Designing a minibinder against a Limosilactobacillus OsmC family protein

A tryptophan, the only one in the target sequence, marks the site on this OsmC family protein from Limosilactobacillus. It sits on a strand with an exposed backbone edge, beside helices that offer a largely hydrophobic surface.

Target sequence: MQVAAGTRGFEITFDEPNSTNTGMNPVEILLASFGACQSITATELARKRHFDLRAFWVDVEGDLGREEVDGQKLYKFTEIRYEPHLRSDESDEDIKKFLADVAKSCPVENTLMHGAKFKQTGFVKE

Starting binder, 64 residues: GEVEYEEREYTYVFEYVDENGEEYRMILRVKVERETEGENTRIRLRVVLNLSPAMADFLARLLQ

Predicted structure:
Amino acid sequence: MQVAAGTRGFEITFDEPNSTNTGMNPVEILLASFGACQSITATELARKRHFDLRAFWVDVEGDLGREEVDGQKLYKFTEIRYEPHLRSDESDEDIKKFLADVAKSCPVENTLMHGAKFKQTGFVKE
Amino acid sequence: GEVEYEEREYTYVFEYVDENGEEYRMILRVKVERETEGENTRIRLRVVLNLSPAMADFLARLLQ
């Protein structure tokens, strides 16, 4: 099934052989948003600094399970791991510094690592 | 218990050409592997993002 979403003229297309239940579930979308944020951040930082970045992608891994937090068992990601892949002629030391800066500049990574306050402001009964 | 394994690939294409002919294109490819044993699930993703130059500039401004 192809779905069009109008955001400033952008169209979202899903390419699926069997178009019945297509798409990532919410926890997969969370990880994908992190990988995408890393990729966008890396691309812009490399451009800004004239860092040699000819290709970049991210492998992301997450463990879902129950974890006890303050006496409650919560079903959540208990650990998230990631591995950037890149093609570059920069030294390994400069690549490590670059990736550290990408991580610091990624708002999705900052939010996942440090959390945000959540407030339910009420509800609307329809 | 038994280990259940699933694998899927997703491709999302976002395209826009403005009034000046500038192409804004994003191709997001995600390969998802999921392994479940009991209540524990491990999710592995490979995230590949291809951006036209104009799209890269646009998205970078939104994230800074």
């Amino acid at each position: 099934m192809q779905v069009a979403a109008g955001t400033r003229g952008f169209e979202i297309t899903f390419d699926e052989p069997n178009s019945t239940n297509t798409g990532m579930n919410p926890v997969e979308i969370l990880l994908a948003s992190f990988g995408a944020c890393q990729s966008i951040t890396a691309t812009e930082l490399a451009r800004k600094r004239h860092f040699d970045l000819r290709a970049f992608w991210v492998d992301v891994e997450g463990d879902l399970g129950r974890e006890e937090v303050d006496g409650q068992k919560l079903y959540k990601f208990t650990e998230i791991r990631y591995e950037p892949h890149l093609r570059s002629d920069e030294s390994d030391e400069d690549i490590k510094k670059f990736l550290a800066d990408v991580a610091k500049s990624c708002p999705v990574e900052n939010t996942l690592m440090h959390g945000a306050k959540f407030k339910q402001t009420g509800f609307v009964k329809e | 218990g038994e280990v259940e394994y699933e694998e899927r690939e997703y491709t999302y294409v976002f395209e826009y050409v403005d009034e000046n002919g500038e192409e804004y294109r994003m191709i997001l490819r995600v390969k998802v592997e999921r392994e479940t044993e009991g209540e524990n699930t491990r999710i592995r993703l490979r995230v590949v993002l291809n951006l036209s130059p104009a799209m890269a500039d646009f998205l970078a401004r939104l994230l800074q």

The binder's third strand pairs with the target backbone at Val58, Val60, Gly62 and Leu64. Its first strand lies by the target's Thr13 and Met24, and its helix covers the target's Ile40. Structures and outcomes alike are computed predictions, with no affinity measurements behind them. Each mutant is made from the running best, initially the starting design. Mutated residues always belong to the binder, and the residues they touch belong to the target.

1. We begin with leucine in place of Glu15, arginine for Asn40, aspartate for Leu51 and valine for Leu63. Leu63 rests on Ile40, while the others only graze the target. The mutant is predicted to bind worse. Val63 contacts Pro107 instead, and the binder's first strand loses its backbone bond to Thr13. Less cover for Ile40 may contribute, though no mutation is isolated.

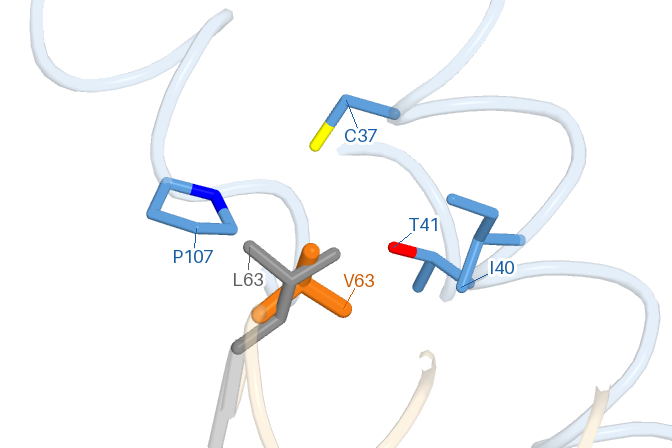
Valine in place of Leu63 near Ile40 and Pro107, with the old side chain gray, the new one orange and target residues blue. Here and below, any dashes link polar atoms that lie close in one sampled model; the description keeps to bonds found in a majority of the models.

2. Threonine replaces Tyr10, tryptophan Phe14, valine Leu45 and methionine Val47. Tyr10 lies on Gly23 and Met24, hydrogen-bonding to the Gly23 backbone; Phe14 touches Ile12, Leu45 touches Leu31 and Ala32, and Val47 touches Gly35. This combination ranks far lower. Val45 and Met47 preserve the strand pairing, but Trp14 moves to Phe10 and Glu11, and Thr10 gives up the tyrosine's contacts. The first strand is the likelier source of trouble.

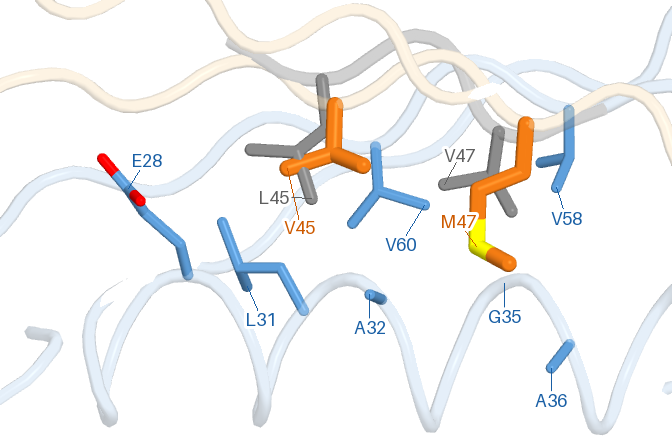
Valine in place of Leu45 and methionine in place of Val47, by the target's Leu31, Ala32, Gly35 and Ala36.

3. Lysine goes in place of Arg34, threonine of Ile43, glycine of Arg44 and glutamate of Asp57. The charged residues pair with Glu28, Glu61 and Arg47 respectively, while Ile43 nestles among Val27, Glu28, Leu31, Leu64 and Phe77. The mutations are expected to reduce affinity. Only Lys34 keeps its salt bridge, and Thr43 retains just Leu31 from that pocket, plausibly being too small and polar to fill it.

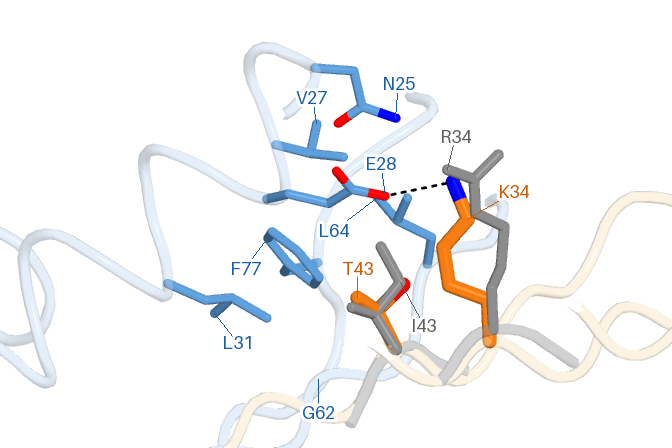
Threonine in place of Ile43 and lysine in place of Arg34, with the target's Val27, Glu28, Leu31 and Phe77.

4. Two first-strand aromatics change: glycine in place of Tyr10, which covers Gly23 and Met24, and glutamine in place of Tyr16, which covers Gly9 and Phe10. The mutant comes out behind in the prediction. Neither replacement holds a contact. Losing both rings probably buries less surface, and glycine may also loosen the strand.

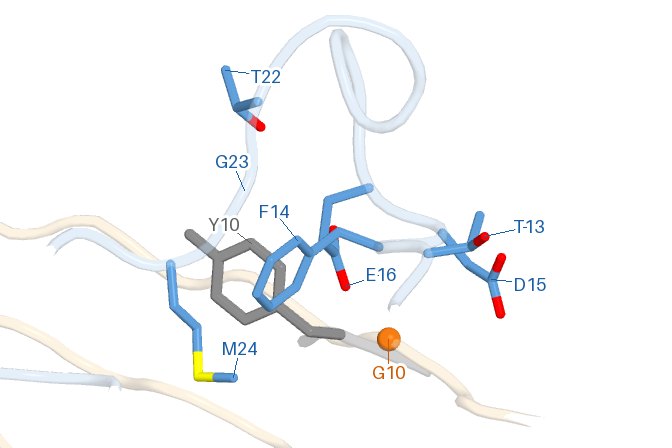
Glycine in place of Tyr10, beside the target's Gly23 and Met24.

5. Leucine replaces Thr41, which contacts Leu64 through backbone and side chain, and tyrosine replaces Leu51, which brushes Ile40. The ranking hardly moves. Leu41 keeps both contacts and Tyr51 adds a hydrogen bond to Thr43, perhaps worth little because water can satisfy the same groups.

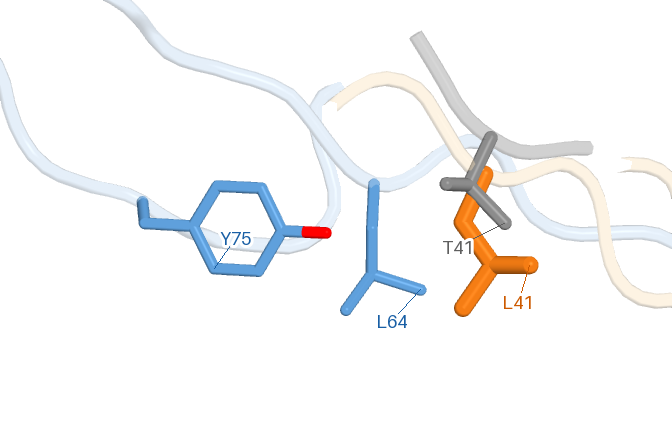
Leucine in place of Thr41, near the target's Leu64 and Tyr75.

6. Here we have leucine in place of Val13, histidine for Glu39, alanine for Leu49 and tyrosine for Ala56. Val13 pairs with the Thr13 backbone, Glu39 with the charge of Arg66; Leu49 sits on Ser39 and Ile40, and Ala56 skims Thr43. Predicted binding is much worse. Tyr56 reaches Thr43, Glu44 and Arg47, but the other three positions lose their interactions. The new surface contacts apparently cannot compensate.

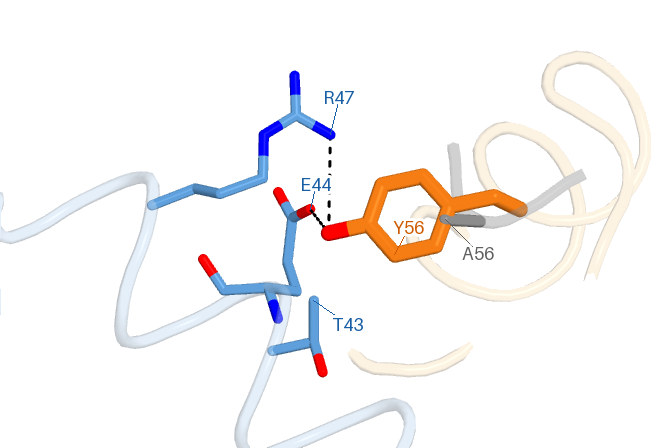
Tyrosine in place of Ala56, with the target's Thr43, Glu44 and Arg47.

7. Arginine takes the place of Glu15, which hardly touches the target, and glutamate that of Asp57, which bridges to Arg47 but lies near the like-charged Glu44. The mutant ranks about level. Arg15 makes no lasting contact and Glu57 drops the salt bridge. That bridge seems dispensable, pointing to the other mutations in mutant 3.

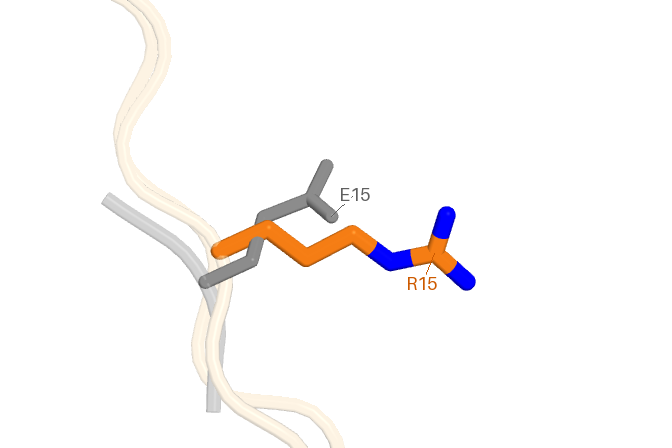
Arginine in place of Glu15, with no target residue close enough to draw.

8. Phenylalanine goes in place of both Leu49 and Leu59, which share Ile40, with Leu49 also on Ser39. The pair is predicted to bind worse. Both rings keep those partners, though the binder's Val13 loses its backbone bond to Thr13. The contacts offer little explanation; rigid rings may fit here less comfortably.

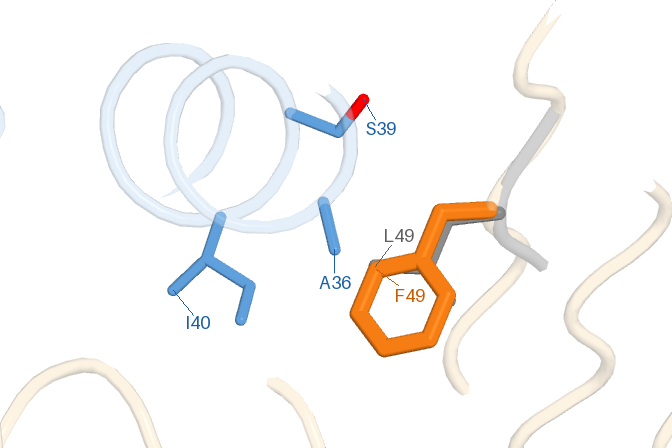
Phenylalanine in place of Leu49, against the target's Ala36, Ser39 and Ile40.

9. Methionine replaces Tyr10, alanine Val13, valine Phe58 and proline Leu59. The originals contact Gly23 and Met24, Thr13, Phe10 and Ile40, respectively. The mutant falls far behind in the prediction. The binder shifts, and of these positions only Met10 stays in touch with the target. Proline lacks a backbone amide hydrogen and may well disrupt the helix.

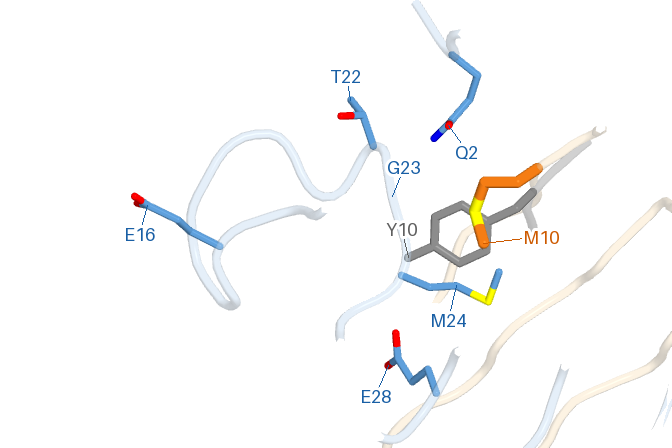
Methionine in place of Tyr10, by the target's Gly23 and Met24.

10. Glutamine goes in place of Glu15 and Arg42, aspartate of Glu39 and phenylalanine of Leu45. Glu15 is peripheral, Glu39 and Arg42 form salt bridges with Arg66 and Asp63, and Leu45 faces Leu31 and Ala32. The result ranks far lower, and the model cannot place the binder reliably. A ring crowding the target helix is one possible cause, the loss of Arg42 another.

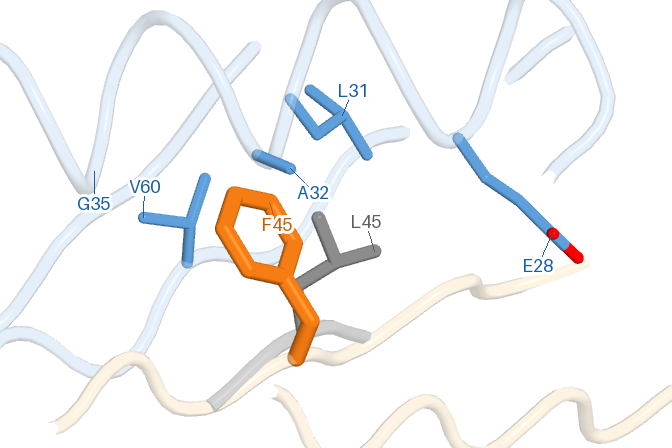
Phenylalanine in place of Leu45, with the target's Leu31, Ala32 and Val60.

11. Aspartate replaces Glu39, the partner of Arg66, and tyrosine replaces Phe58, which leans on Phe10. Predicted binding is essentially unchanged. Tyr58 eases away from Phe10, while Asp39 keeps the salt bridge. The shorter acid seems adequate, making it an unlikely culprit in mutant 10.

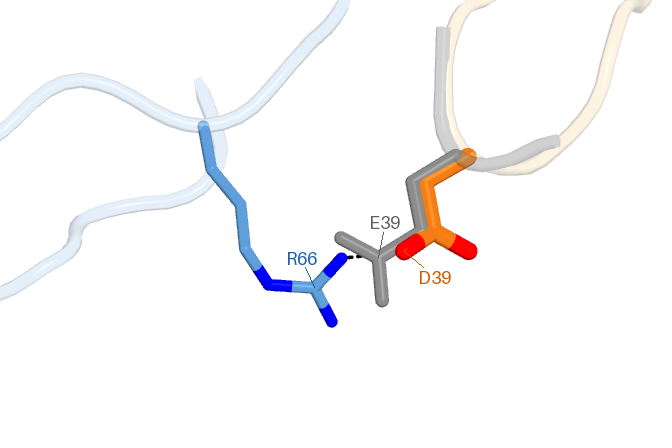
Aspartate in place of Glu39, beside the target's Arg66.

12. Glutamine goes in place of Glu9 and Glu39, phenylalanine of Tyr12 and isoleucine of Leu63. Glu9 grazes Glu16, Glu39 pairs with Arg66, Tyr12 touches Phe14 and Met24, and Leu63 touches Ile40. This set is expected to reduce affinity. Gln9 has no partner, Phe12 keeps only Met24, Gln39 cannot form the salt bridge and Ile63 loosens its hold on Ile40. Several small losses probably add up.

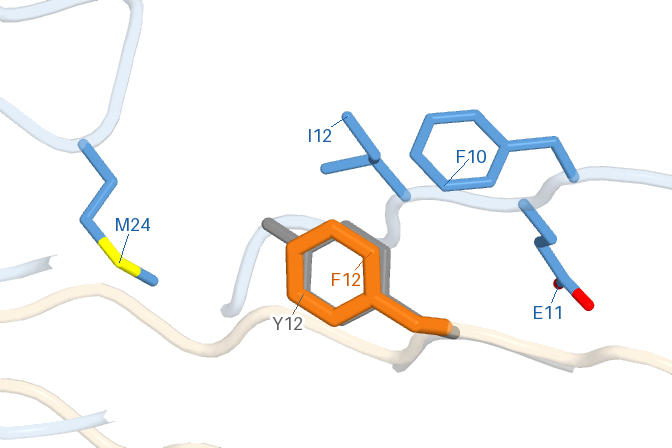
Phenylalanine in place of Tyr12 near the target's Ile12 and Met24, with the old binder laid onto the new pose.

13. Lysine replaces Arg46, which lies on Trp57 and bridges to Asp59, and methionine replaces Gln64, which skims Glu44 and Lys48. The mutant comes out even in the prediction. Lys46 keeps only Trp57, while Met64 settles on Thr41, Glu44 and Leu45. Either gain and loss cancel, or neither matters much.

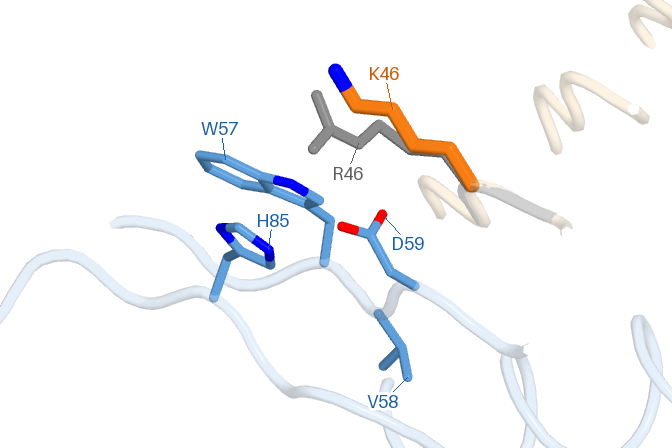
Lysine in place of Arg46, with the target's Trp57 and Asp59.

14. Glutamine goes in place of Glu9, loosely near Glu16, and glutamate in place of Leu45, which rests on Leu31 and Ala32. The mutant is predicted to bind better and becomes the running best. Glu45 keeps the strand pairing with Val60, lies against Glu28 and Leu31, and hydrogen-bonds to the Ala32 backbone. The binder's Val30 and Leu49 gain Ala32 and Ala36, while its first strand loses bonds to Gly23 and Thr13. An acid beside Glu28 is surprising, but its new hydrogen bond may help. Gln9 makes no contact, yet removing a charge near Glu16 could also contribute.

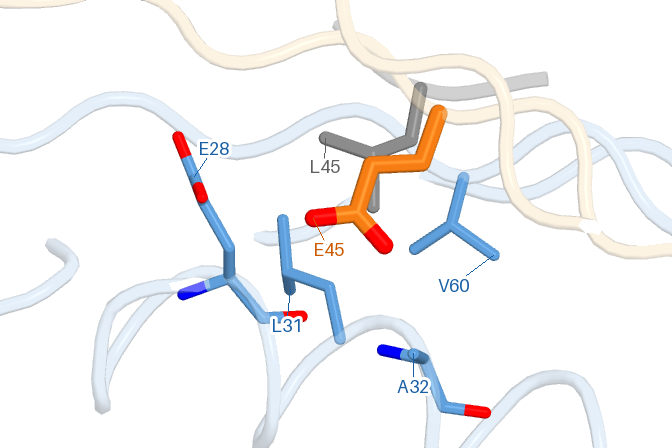
Glutamate in place of Leu45, among the target's Glu28, Leu31, Ala32 and Val60.

15. On that background, valine replaces Thr41, methionine Arg44, asparagine Arg46 and leucine Ala56. Thr41 contacts Leu64, the arginines bridge to Glu61 and Asp59, Arg46 also touches Trp57, and Ala56 barely reaches Thr43. The mutant ranks higher, and all four mutations carry forward. Val41 holds Leu64, Met44 lies along Glu61, Asn46 hydrogen-bonds to Asp59 and Leu56 meets Thr43. Added nonpolar contact may outweigh the two lost salt bridges, though the credit cannot be divided.

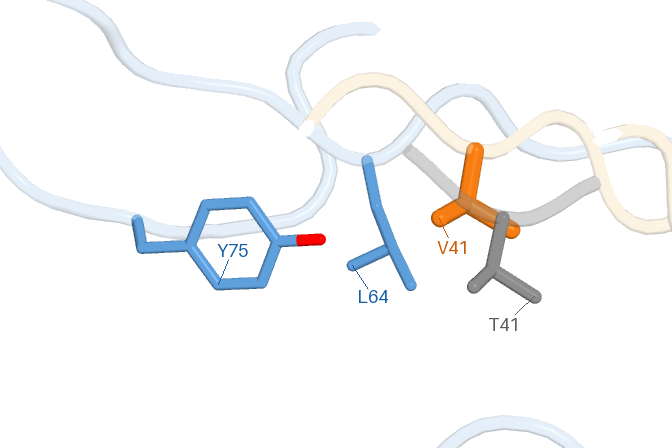
Valine in place of Thr41, near the target's Leu64 and Tyr75.

16. Tyrosine goes in place of Phe14 and aspartate in place of Met26; neither original has a steady target contact in the running best. The prediction puts this mutant far behind. The replacements touch nothing consistently either, so the contacts give no explanation. Polar groups here may disturb the binder's own core.

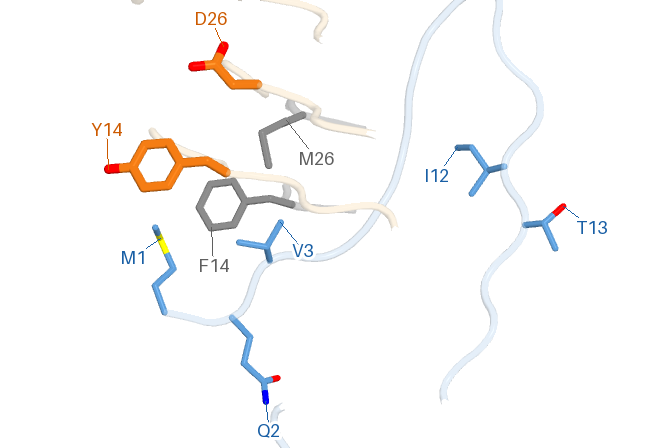
Tyrosine in place of Phe14 and aspartate in place of Met26, with the target's Val3, Ile12 and Thr13.

17. Aspartate replaces Phe14, still without a steady partner, and proline replaces Asn40, which brushes Leu64 and Gly65. These are expected to reduce affinity sharply, and no reliable complex emerges. A charge at a hydrophobic position and a proline at the start of the pairing strand could each damage the fold.

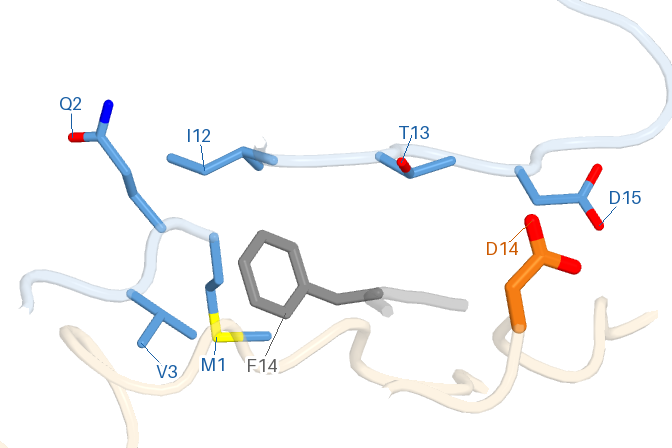
Aspartate in place of Phe14 near the target's Val3 and Ile12, with the mutant laid onto the earlier design's pose.

18. Methionine goes in place of Tyr12, arginine of Glu39, leucine of Ile43 and glycine of Asp57. Tyr12 now hydrogen-bonds to the Met24 backbone, Glu39 holds Arg66 and Tyr75, Ile43 fills the pocket by Phe77, and Asp57 pairs with Arg47. The mutant ranks far lower, with no trustworthy binding position. Arg39 would face a like charge in Arg66, one plausible cause among several.

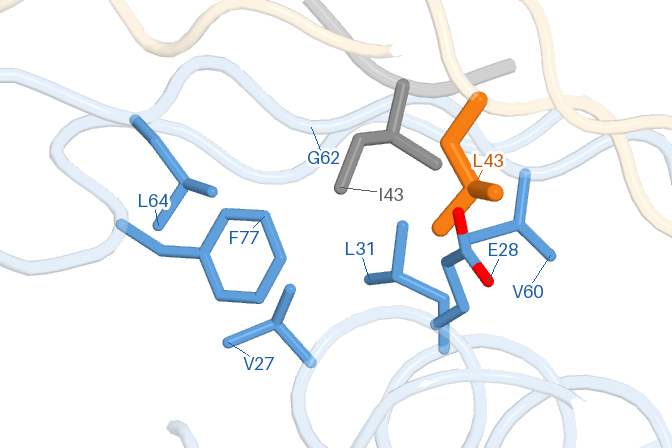
Leucine in place of Ile43 by the target's Val27, Leu31 and Phe77, with the mutant laid onto the earlier design's pose.

19. Isoleucine replaces Asn40, lightly touching Leu64 and Gly65, and lysine replaces Asn46, the hydrogen-bond partner of Asp59. This mutant is predicted to bind much worse. The binder shifts: Ile40 meets Asp63, Lys46 meets Trp57, and its Glu39 loses some contact with Arg66 and the bond to Tyr75. Since Lys46 was tolerated in mutant 13, albeit on another background, suspicion falls on losing Asn40, which may shape the adjoining loop.

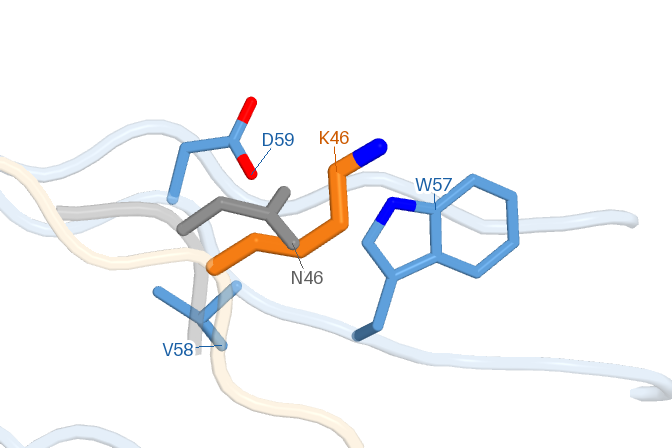
Lysine in place of Asn46, with the target's Trp57 and Asp59.

The best design overall is mutant 15, carrying Gln9, Val41, Met44, Glu45, Asn46 and Leu56. It ranks far above the start, with a confidently predicted interface.

Final binder: GEVEYEERQYTYVFEYVDENGEEYRMILRVKVERETEGENVRIMENVVLNLSPAMLDFLARLLQ

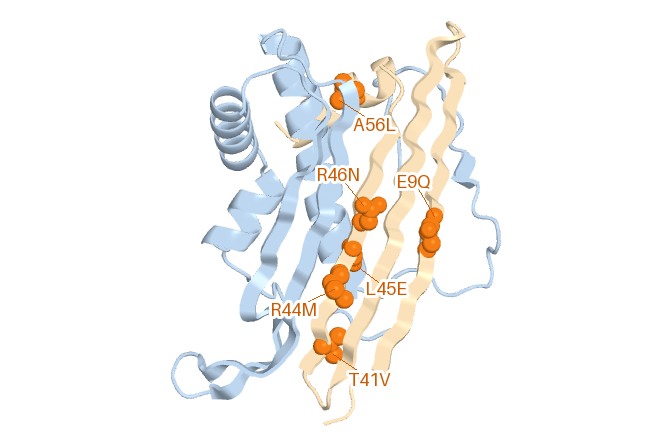
The final complex, target pale blue and binder pale orange, with side chains that differ from the start as orange spheres.

For this target, the predictions favor a binder strand paired with the backbone from Val58 to Leu64. The binder's Ile43 fills the hydrophobic pocket around the target's Leu31 and Phe77, and its Glu45 reaches the Ala32 backbone. Uncharged side chains suffice at binder positions 44 and 46, with Val48 covering the target's Trp57. Flanking this strand, the favored binder has tyrosines at 10 and 12 on the target's Met24, an acid at 39 facing Arg66, leucines at 49, 59 and 63 around Ile40, and another at 56 on Thr43.

The predictions disfavor shrinking those hydrophobic anchors, swapping the leucines around the target's Ile40 for rings, removing the acid at binder position 39 or introducing proline into strand or helix. They also favor keeping the binder's Phe14, Met26 and Asn40, despite their scant target contact. Since every mutant combines mutations, these preferences for individual positions remain inferences.